# Nanobody loops on an alpha/beta fold hydrolase

The target is an alpha/beta fold hydrolase from Bacillota, and the binder is a nanobody. Residues are numbered sequentially along each chain as shown.

Target sequence: MIEEMIELDHIGINVRYSLNDKSVVLFLHFSGGNLNMWEGILPQFQNKYGIIVPDFRGHGKSDKPLTGYHIDDMANDIYLLLEKLNVKRCHIVGSSMGAEIGLSLAASHPRARPIPHM

Starting nanobody: QVQLQESGGGLVQPGGSLRLSCAASGSTISINFVGWYRQAPGKQREPVAISFPGGQTNYAEPVKGRFTISRDNAQNKVYLQMNSLKPEDTAVYYCWLFEFNRGRDSWGQGTQVTVSS

Computed backbone of the complex, before any changes:
Amino acid sequence: MIEEMIELDHIGINVRYSLNDKSVVLFLHFSGGNLNMWEGILPQFQNKYGIIVPDFRGHGKSDKPLTGYHIDDMANDIYLLLEKLNVKRCHIVGSSMGAEIGLSLAASHPRARPIPHM
Amino acid sequence: QVQLQESGGGLVQPGGSLRLSCAASGSTISINFVGWYRQAPGKQREPVAISFPGGQTNYAEPVKGRFTISRDNAQNKVYLQMNSLKPEDTAVYYCWLFEFNRGRDSWGQGTQVTVSS
Repeated sequence: MIEEMIELDHIGINVRYSLNDKSVVLFLHFSGGNLNMWEGILPQFQNKYGIIVPDFRGHGKSDKPLTGYHIDDMANDIYLLLEKLNVKRCHIVGSSMGAEIGLSLAASHPRARPIPHM
Repeated sequence: QVQLQESGGGLVQPGGSLRLSCAASGSTISINFVGWYRQAPGKQREPVAISFPGGQTNYAEPVKGRFTISRDNAQNKVYLQMNSLKPEDTAVYYCWLFEFNRGRDSWGQGTQVTVSS
């Protein structure tokens, strides 16, 4: 897996990812978290899916601007990240805030689809 | 219902210092964004300083090096140390808490800071 800062429209987002020709799964952390919270489960997905695991703005190694912390701002960051990575469709895994951001993204960008939290 | 109560504002001469305090209740600050905004007469409310959940901070350019935000997670309080105050720092200062898990801002009632001879 690669981990790097990807520059989006005036914001840098730290992302860990591994892409292939298979379906992509996007993992969205909750408040106070970072992309490392998924480390324990990623091996189960690595050989079956492409994987994208970002730090949201204001978290982890991502930029921490003074503004832009509504759910729609976060969803837009993720949308732009998917465009930069040339990912047209994905499944979304998130809990709490990550699930709400995933729903906002799916409502605004119909090719991204949340996986229901179990 | 989050409640934020500011204190520590007042009148101070240029070059002076003030320390603002904000007591939060109804939500824990440890996992949330906390910070200070200000609004000068005739201006929009603007961010001054933010303390992020991971312990990093960011500051508006006009206050960098002069203001320091800090938090006490155990007492659920946020502080703003303001040094080398200038007349342009005159504003109502608001404590801000953002519950990222809920996408919800909360604001205090504001405390006036006036920097004047």

Every structure and outcome below is computed; no laboratory binding measurement informs any of it.

## The three loops around Leu66, Tyr69 and Met97

Step 1. What happens when all three binding loops change together? The mutations are p.Ile31Gln in CDR1, p.Ile50Leu in CDR2, and p.Phe98Trp and p.Arg102Ile in CDR3. In the starting design, Ile31 only grazes the target's Ser31 and Gly32, Ile50 sits against Leu66, Phe98 against Tyr69, and Arg102 makes slight contact with Met97.

Result: The variant ranks far worse than the starting design, which remains the current lead. The model gives no reliable placement for the new side chains, so there are no contacts to explain the drop, and no single mutation can be blamed.

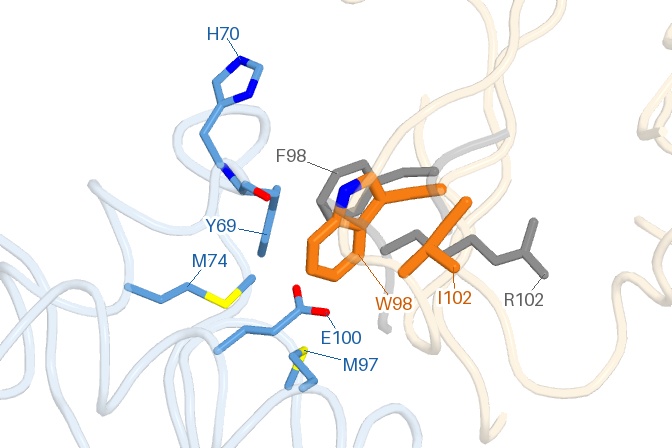
Close-up of p.Phe98Trp and p.Arg102Ile, with old side chains in gray, new ones in orange, and the target's Tyr69, His70, Met74, Met97 and Glu100 in blue. Each close-up shows one of several predicted models, with close polar atoms joined by dashes; a bond that most other predictions lack is treated as absent in the text.

Step 2. How much does the side chain at position 31 matter? The mutation p.Ile31Gly strips a CDR1 residue down to its backbone. The isoleucine has only light contact with the target's Ser31 and Gly32.

Result: The variant ranks about level with the current lead, which is kept. Gly31 has the same light contact with Ser31 and Gly32. Probably the isoleucine side chain contributed little here, so little was lost with it.

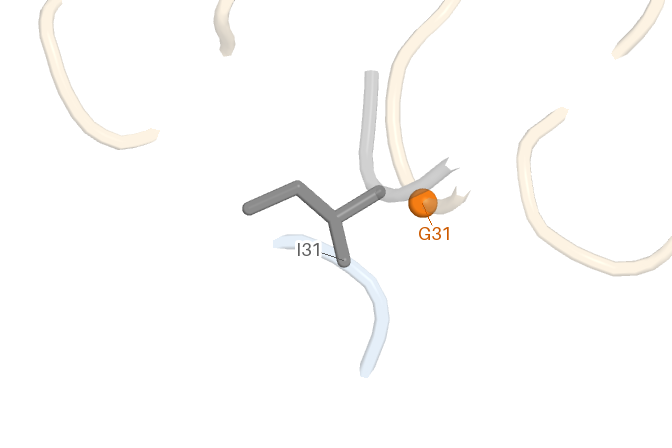
Close-up of p.Ile31Gly, where no target residue is near enough to be drawn.

Step 3. Does the middle of CDR3 need an aromatic ring? The mutation is p.Phe100Leu. Phe100 rests against the target's Ser31, Phe56, His59, Met74 and Met97.

Result: Predicted binding is about unchanged, and the current lead stays. Leu100 keeps Met74 and Met97 and adds Tyr69, but gives up Ser31, Phe56 and His59. Nearby, the binder's Asn101 loses its hydrogen bond to the target's Ser96. A likely reason for the even result is that leucine, though smaller, is still nonpolar and suits the two methionines.

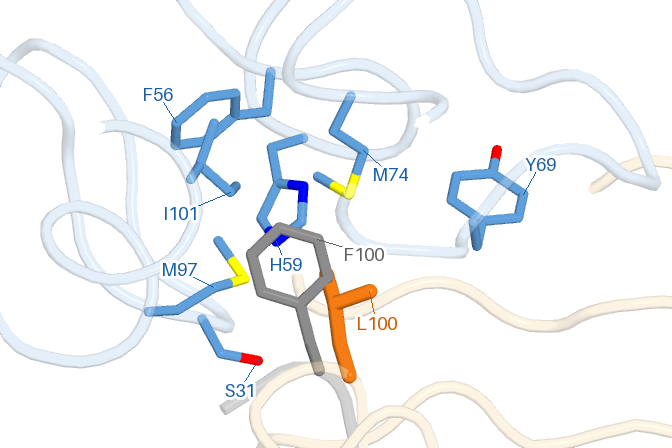
Close-up of p.Phe100Leu beside the target's Ser31, Phe56, His59, Tyr69, Met74, Met97 and Ile101.

## From the middle of CDR3 to Lys64 and Ser31

Step 4. Can CDR3 be reshaped along with one CDR2 residue? The mutations are p.Tyr59Met in CDR2, and p.Phe100Val, p.Arg102Pro and p.Gly103Tyr in CDR3. Phe100 has the broad contacts described in step 3. Tyr59 only brushes the target's Leu66, and Arg102 and Gly103 only brush Met97.

Result: This combination is predicted to bind more weakly than the current lead, which is retained. The new residues have no dependable modelled position, so the contacts cannot say which of the four mutations does the harm.

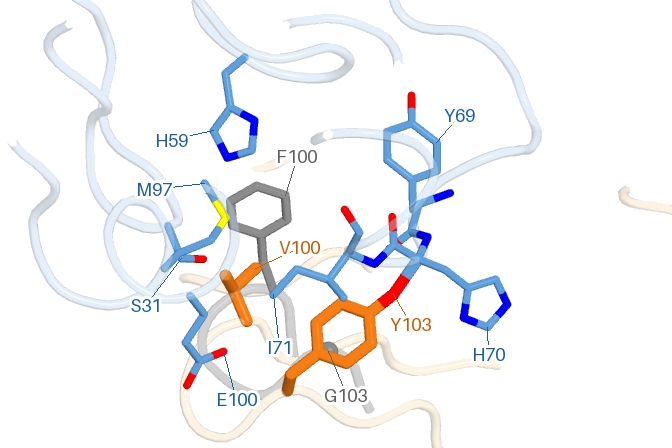
Close-up of p.Phe100Val and p.Gly103Tyr beside the target's Ser31, His59, Tyr69, His70, Ile71, Met97 and Glu100.

Step 5. What if a compact polar side chain in CDR2 becomes a large aromatic one? The mutation is p.Asn58Tyr. The side chain of Asn58 hydrogen-bonds to the backbone of the target's Lys64 and also lies against Leu66.

Result: The variant ranks far worse, and the current lead is unchanged. No trustworthy pose emerges for Tyr58. Tyrosine is much bulkier than asparagine and lacks its amide, so it may be unable to take over the same place and hydrogen bond.

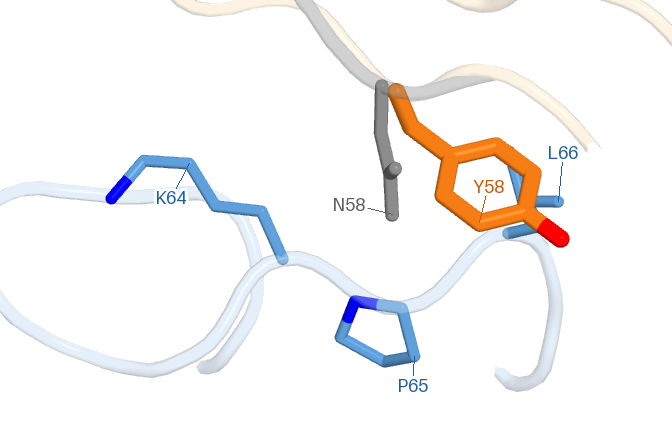
Close-up of p.Asn58Tyr, laid onto the earlier design's pose, beside the target's Lys64, Pro65 and Leu66.

Step 6. Does a rigid residue suit position 31? The mutation is p.Ile31Pro in CDR1, again replacing an isoleucine that makes only marginal contact with the target's Ser31 and Gly32.

Result: It ranks about the same as the current lead, which stays in place. Pro31 has the same marginal contacts. As with glycine in step 2, the likely reason is that this side chain has little contact to lose.

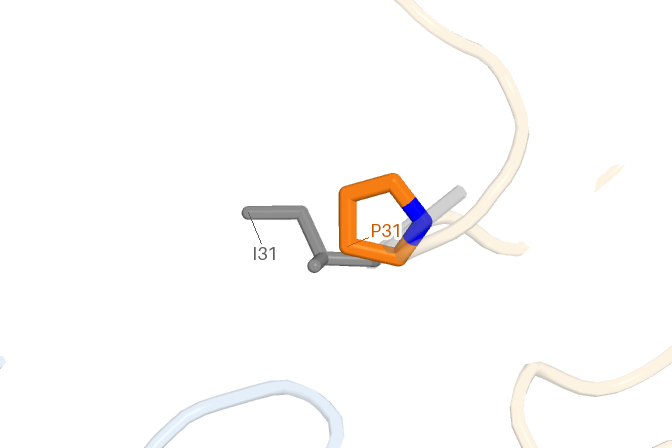
Close-up of p.Ile31Pro, with no target residue near enough to be drawn.

## Around His70, Ile71 and Lys64

Step 7. What do two CDR1 and two CDR3 changes do together? The mutations are p.Ser30Ile, p.Ile31Gly, p.Asn101Ser and p.Gly103Asp. Ser30 has no steady contact with the target, and Ile31 and Gly103 have only slight ones. Asn101 is busier: it hydrogen-bonds to the backbone of the target's Ser31, touches that residue closely, and forms another hydrogen bond with Ser96.

Result: The variant ranks better and becomes the current lead. Asp103 now hydrogen-bonds to His70 and to the backbone of Ile71, and lies against both. The backbone of Gly31 hydrogen-bonds to the target's Ser31, Phe98 reaches His70, and the binder's Asp105 hydrogen-bonds to His70. Ser101 keeps only a faint contact with Glu100. The new polar contacts of Asp103 may outweigh those lost at 101, but the four mutations came together and the credit cannot be divided.

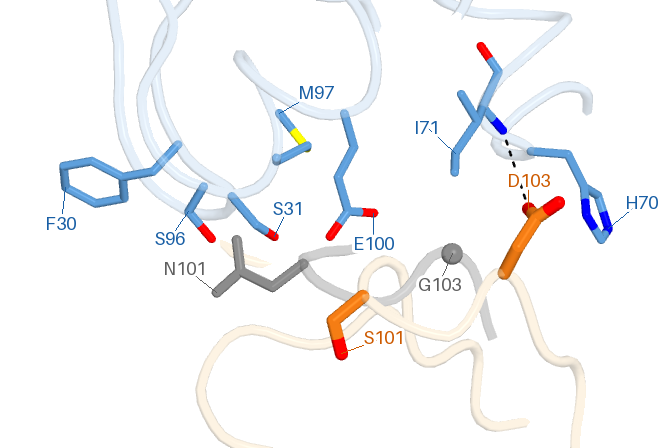
Close-up of p.Asn101Ser and p.Gly103Asp beside the target's Phe30, Ser31, His70, Ile71, Ser96, Met97 and Glu100.

Step 8. Should the CDR2 residue facing Lys64 carry a charge? The mutation is p.Gln56Asp. Gln56 hydrogen-bonds to the backbone of the target's Gly60 and to Lys64, and also sits against Lys64.

Result: The change is predicted to strengthen binding, and the variant is the new current lead. Asp56 stays against Lys64 and forms a salt bridge with it, while the contact with Gly60 goes. In CDR3, Asp103 loses its contacts with Ile71. The likely gain is the pairing of a negative side chain with a positive one.

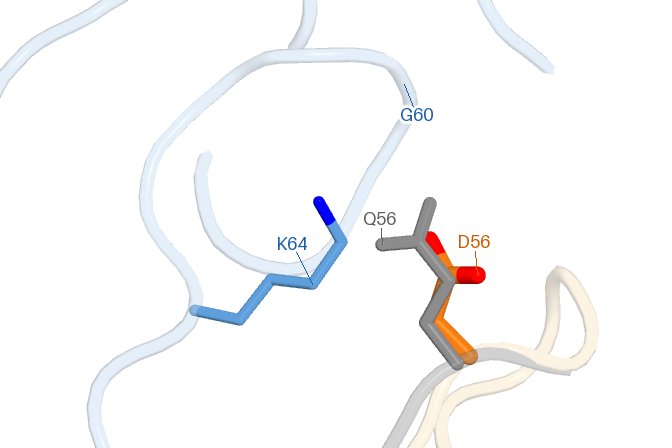
Close-up of p.Gln56Asp beside the target's Gly60 and Lys64.

Step 9. Can position 100 in CDR3 carry a positive charge? The mutation is p.Phe100Lys. In the current lead, Phe100 lies against the target's Ile71, Met74, Met97 and Ile101.

Result: The variant is predicted to bind more weakly, so the current lead does not change. Lys100 touches only Ser31, although Asp103 regains its contacts with Ile71. A charged side chain probably suits this nonpolar group of isoleucines and methionines poorly.

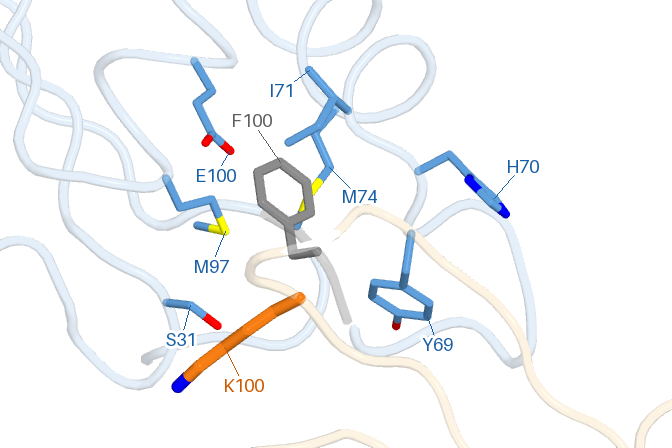
Close-up of p.Phe100Lys beside the target's Ser31, Tyr69, His70, Ile71, Met74, Met97 and Glu100.

## The nonpolar contacts at Leu66 and Tyr69

Step 10. Does Ile50 in CDR2 need its full length? The mutation p.Ile50Val trims a side chain that rests on the target's Leu66.

Result: Valine ranks about equal to isoleucine, and the current lead is kept. Val50 still rests on Leu66. The two side chains are both nonpolar and similar in size, which probably explains the match.

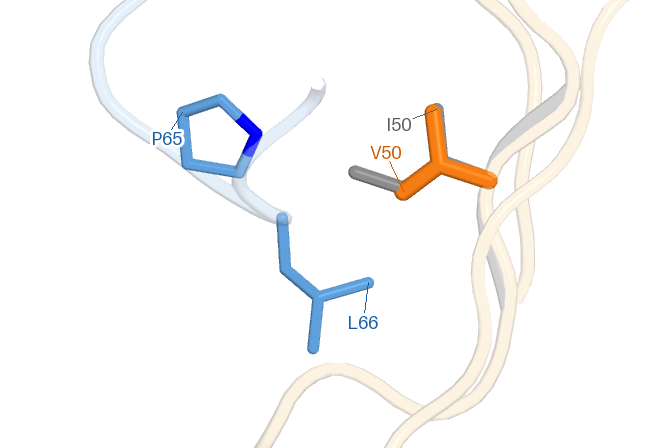
Close-up of p.Ile50Val beside the target's Pro65 and Leu66.

Step 11. Is a ring needed at position 98 in CDR3? The mutation is p.Phe98Met. Phe98 lies against the target's Tyr69 and His70.

Result: The variant ranks better than the current lead and replaces it. Met98 holds both neighbors. Elsewhere, Phe33 reaches His59, and Asp103 regains a hydrogen bond to the backbone of Ile71. Phe100 picks up Ser31 but leaves Ile71, Met74 and Ile101. Methionine is also nonpolar, which may be why the local contacts survive; the contacts do not clearly show why it ranks higher.

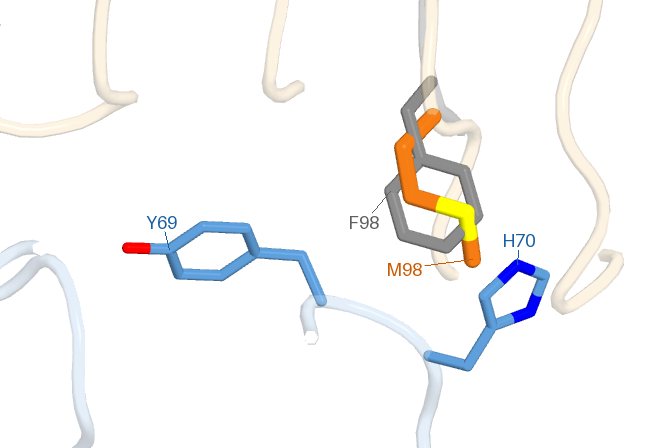
Close-up of p.Phe98Met beside the target's Tyr69 and His70.

Step 12. Can the aromatic residues of CDR1 and CDR2 be made more polar? The mutations are p.Gly31Ser, p.Phe33Tyr, p.Phe52His and p.Tyr59Phe, the last of which removes a hydroxyl instead. The backbone of Gly31 hydrogen-bonds to the target's Ser31. Phe33 sits against His59, Tyr69 and Met74, Phe52 against Gly58, Lys64 and Tyr69, and Tyr59 skims Leu66.

Result: This set ranks far worse, leaving the current lead in place. Yet most contacts persist: only Met74 is lost at position 33, and positions 31, 52 and 59 keep theirs. The contacts therefore do not account for so large a fall, and the mutations cannot be separated.

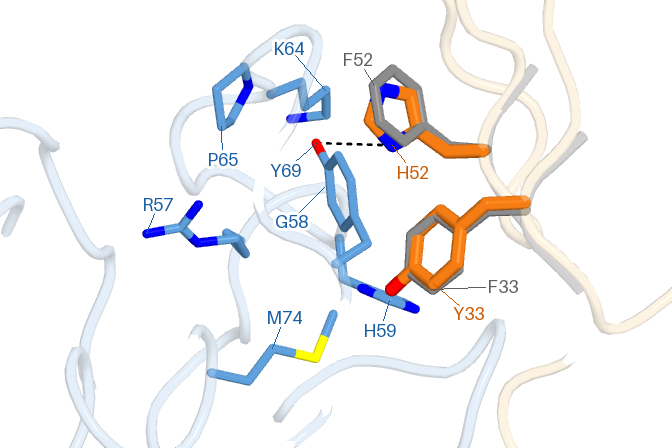
Close-up of p.Phe52His and p.Phe33Tyr beside the target's Arg57, Gly58, His59, Lys64, Pro65, Tyr69 and Met74.

## From Lys64 across to His70 and Gly32

Step 13. Can an aromatic ring stand in for the acid at position 56? The mutation is p.Asp56Tyr in CDR2. Asp56 sits against the target's Lys64 and shares a salt bridge with it.

Result: Tyrosine is predicted to weaken binding, and the current lead holds. Tyr56 still lies against Lys64, but the salt bridge is gone, as is the hydrogen bond between the binder's Asp105 and His70. The lost charge pairing is the likely cause, even though Phe33, Pro53 and Phe100 each gain a contact.

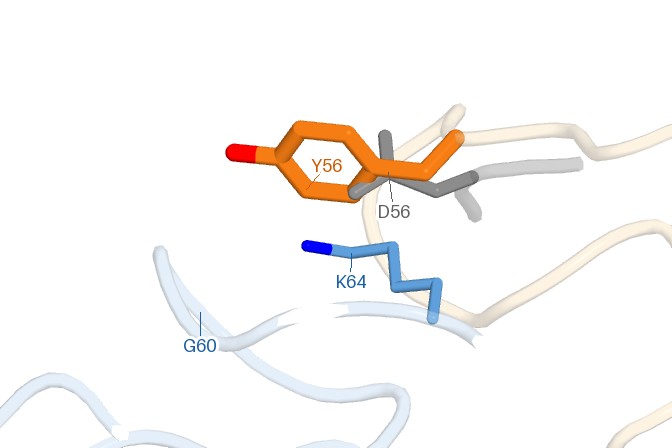
Close-up of p.Asp56Tyr beside the target's Gly60 and Lys64.

Step 14. What does a polar ring do at position 98? The mutation is p.Met98His in CDR3, where Met98 lies against the target's Tyr69 and His70.

Result: The variant ranks about level, and the current lead stays. His98 keeps both neighbors and adds a hydrogen bond to the backbone of Tyr69. Phe100 meanwhile trades Ser31 for Ile71, Met74 and Ile101. Histidine can both stack and hydrogen-bond, which may be why it matches methionine here.

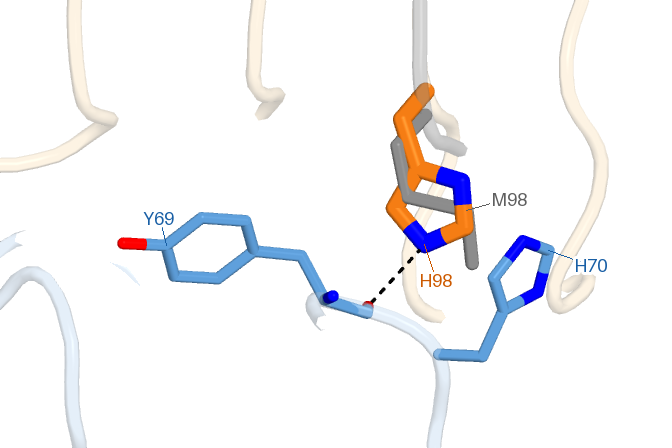
Close-up of p.Met98His beside the target's Tyr69 and His70.

Step 15. What if position 98 becomes tyrosine while CDR1 and CDR2 change too? The mutations are p.Phe33Met, p.Gly54Ser, p.Tyr59Ile and p.Met98Tyr. Phe33 sits against the target's His59, Tyr69 and Met74, and Met98 against Tyr69 and His70. Gly54 has slight contact with Gly32, and Tyr59 with Leu66.

Result: The combination ranks worse, and the current lead is not replaced. Met33 keeps only Tyr69. Tyr98 gains a hydrogen bond to the backbone of Tyr69 but leaves His70. Ser54 shifts to a light touch on Lys64, and Ile59 has no lasting contact. The hydrogen bonds from Gly31 and Asp105 also vanish. These losses fit the weaker prediction, but they cannot be assigned to one mutation.

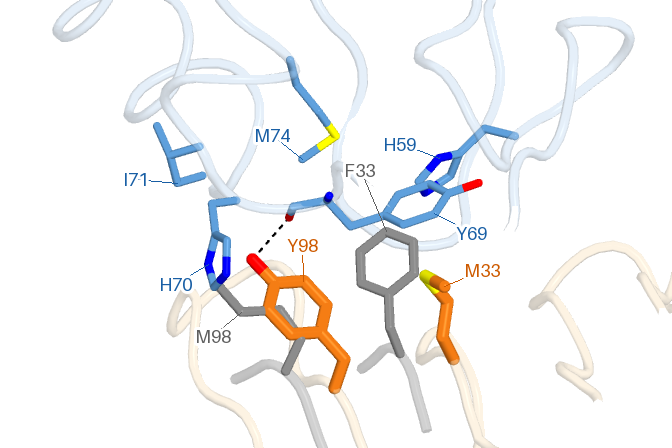
Close-up of p.Met98Tyr and p.Phe33Met beside the target's His59, Tyr69, His70, Ile71 and Met74.

Step 16. Is the charge at position 103 in CDR3 useful? The mutation is p.Asp103Met. Asp103 hydrogen-bonds to the target's His70 and to the backbone of Ile71, and lies against both residues.

Result: Methionine is predicted to bind more weakly, so the current lead carries on. Met103 still lies against His70 and Ile71 but has neither hydrogen bond. The hydrogen bonds of Gly31 and Asp105 disappear as well. Methionine's nonpolar side chain probably cannot replace the polar contacts of the acid.

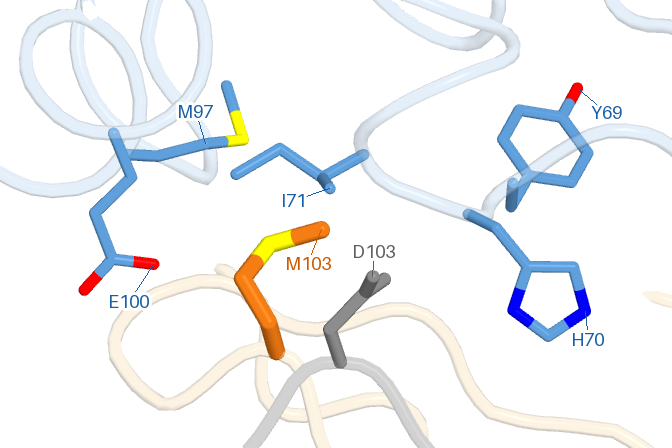
Close-up of p.Asp103Met beside the target's Tyr69, His70, Ile71, Met97 and Glu100.

Step 17. Does CDR2 need its proline at position 53? The mutation is p.Pro53Ala. Pro53 makes only light contact with the target's Ser31, Gly32 and His59.

Result: The variant is predicted to bind more tightly and becomes the current lead. Ala53 itself touches less, with only a light contact to Gly32, while Phe33 gains Gly58 and Phe100 gains Met74. Those neighboring gains may help, but the contacts give no firm reason for the improvement.

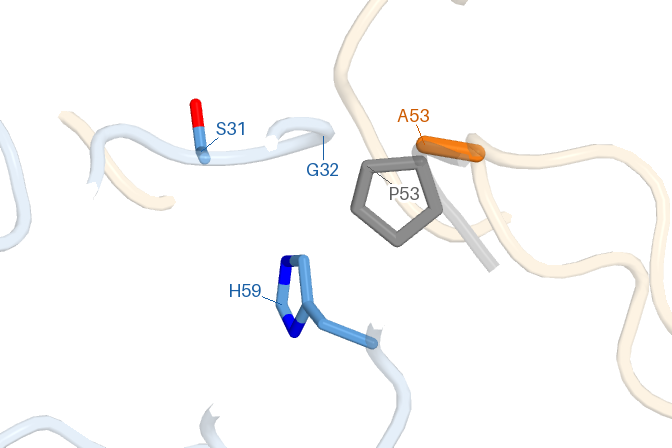
Close-up of p.Pro53Ala beside the target's Ser31, Gly32 and His59.

## The whole interface

The design from step 17 is the best overall, and it ranks far better than the starting nanobody. It carries p.Ser30Ile, p.Ile31Gly, p.Pro53Ala, p.Gln56Asp, p.Phe98Met, p.Asn101Ser and p.Gly103Asp.

Final nanobody: QVQLQESGGGLVQPGGSLRLSCAASGSTIIGNFVGWYRQAPGKQREPVAISFAGGDTNYAEPVKGRFTISRDNAQNKVYLQMNSLKPEDTAVYYCWLMEFSRDRDSWGQGTQVTVSS

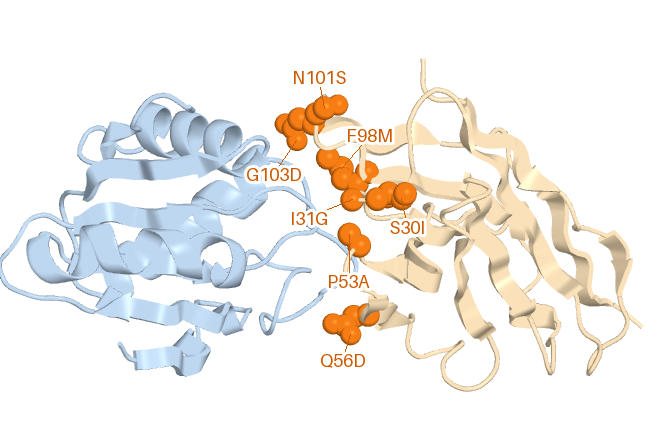
The whole final complex, with the target in pale blue, the binder in pale orange, and side chains that differ from the start as orange spheres.

## What this target wants from a binder

The predictions favor acids at two binder positions. Asp56 pairs with the target's Lys64, and both glutamine and tyrosine rank lower there. Asp103 serves His70 and Ile71: replacing it with methionine alone weakens the prediction, though its arrival came with three other mutations.

Between these, the predictions favor nonpolar side chains. Position 100 faces Met74 and Met97, where leucine matches phenylalanine but lysine does not. Position 50 accepts isoleucine or valine against Leu66. At position 98, beside Tyr69 and His70, methionine ranks above phenylalanine and level with histidine; tryptophan and tyrosine appear only in weaker combinations, so their own effects remain unknown.

Asn58 looks worth keeping for its hydrogen bond to the backbone of Lys64, and a bulky tyrosine there is best avoided. Phe33 and Phe52 hold broad contacts, but they changed only in combinations, so the case for keeping them is weaker. Near Ser31 and Gly32, side chains seem to matter less: position 31 tolerates isoleucine, glycine or proline in the starting design, and position 53 favors alanine over proline.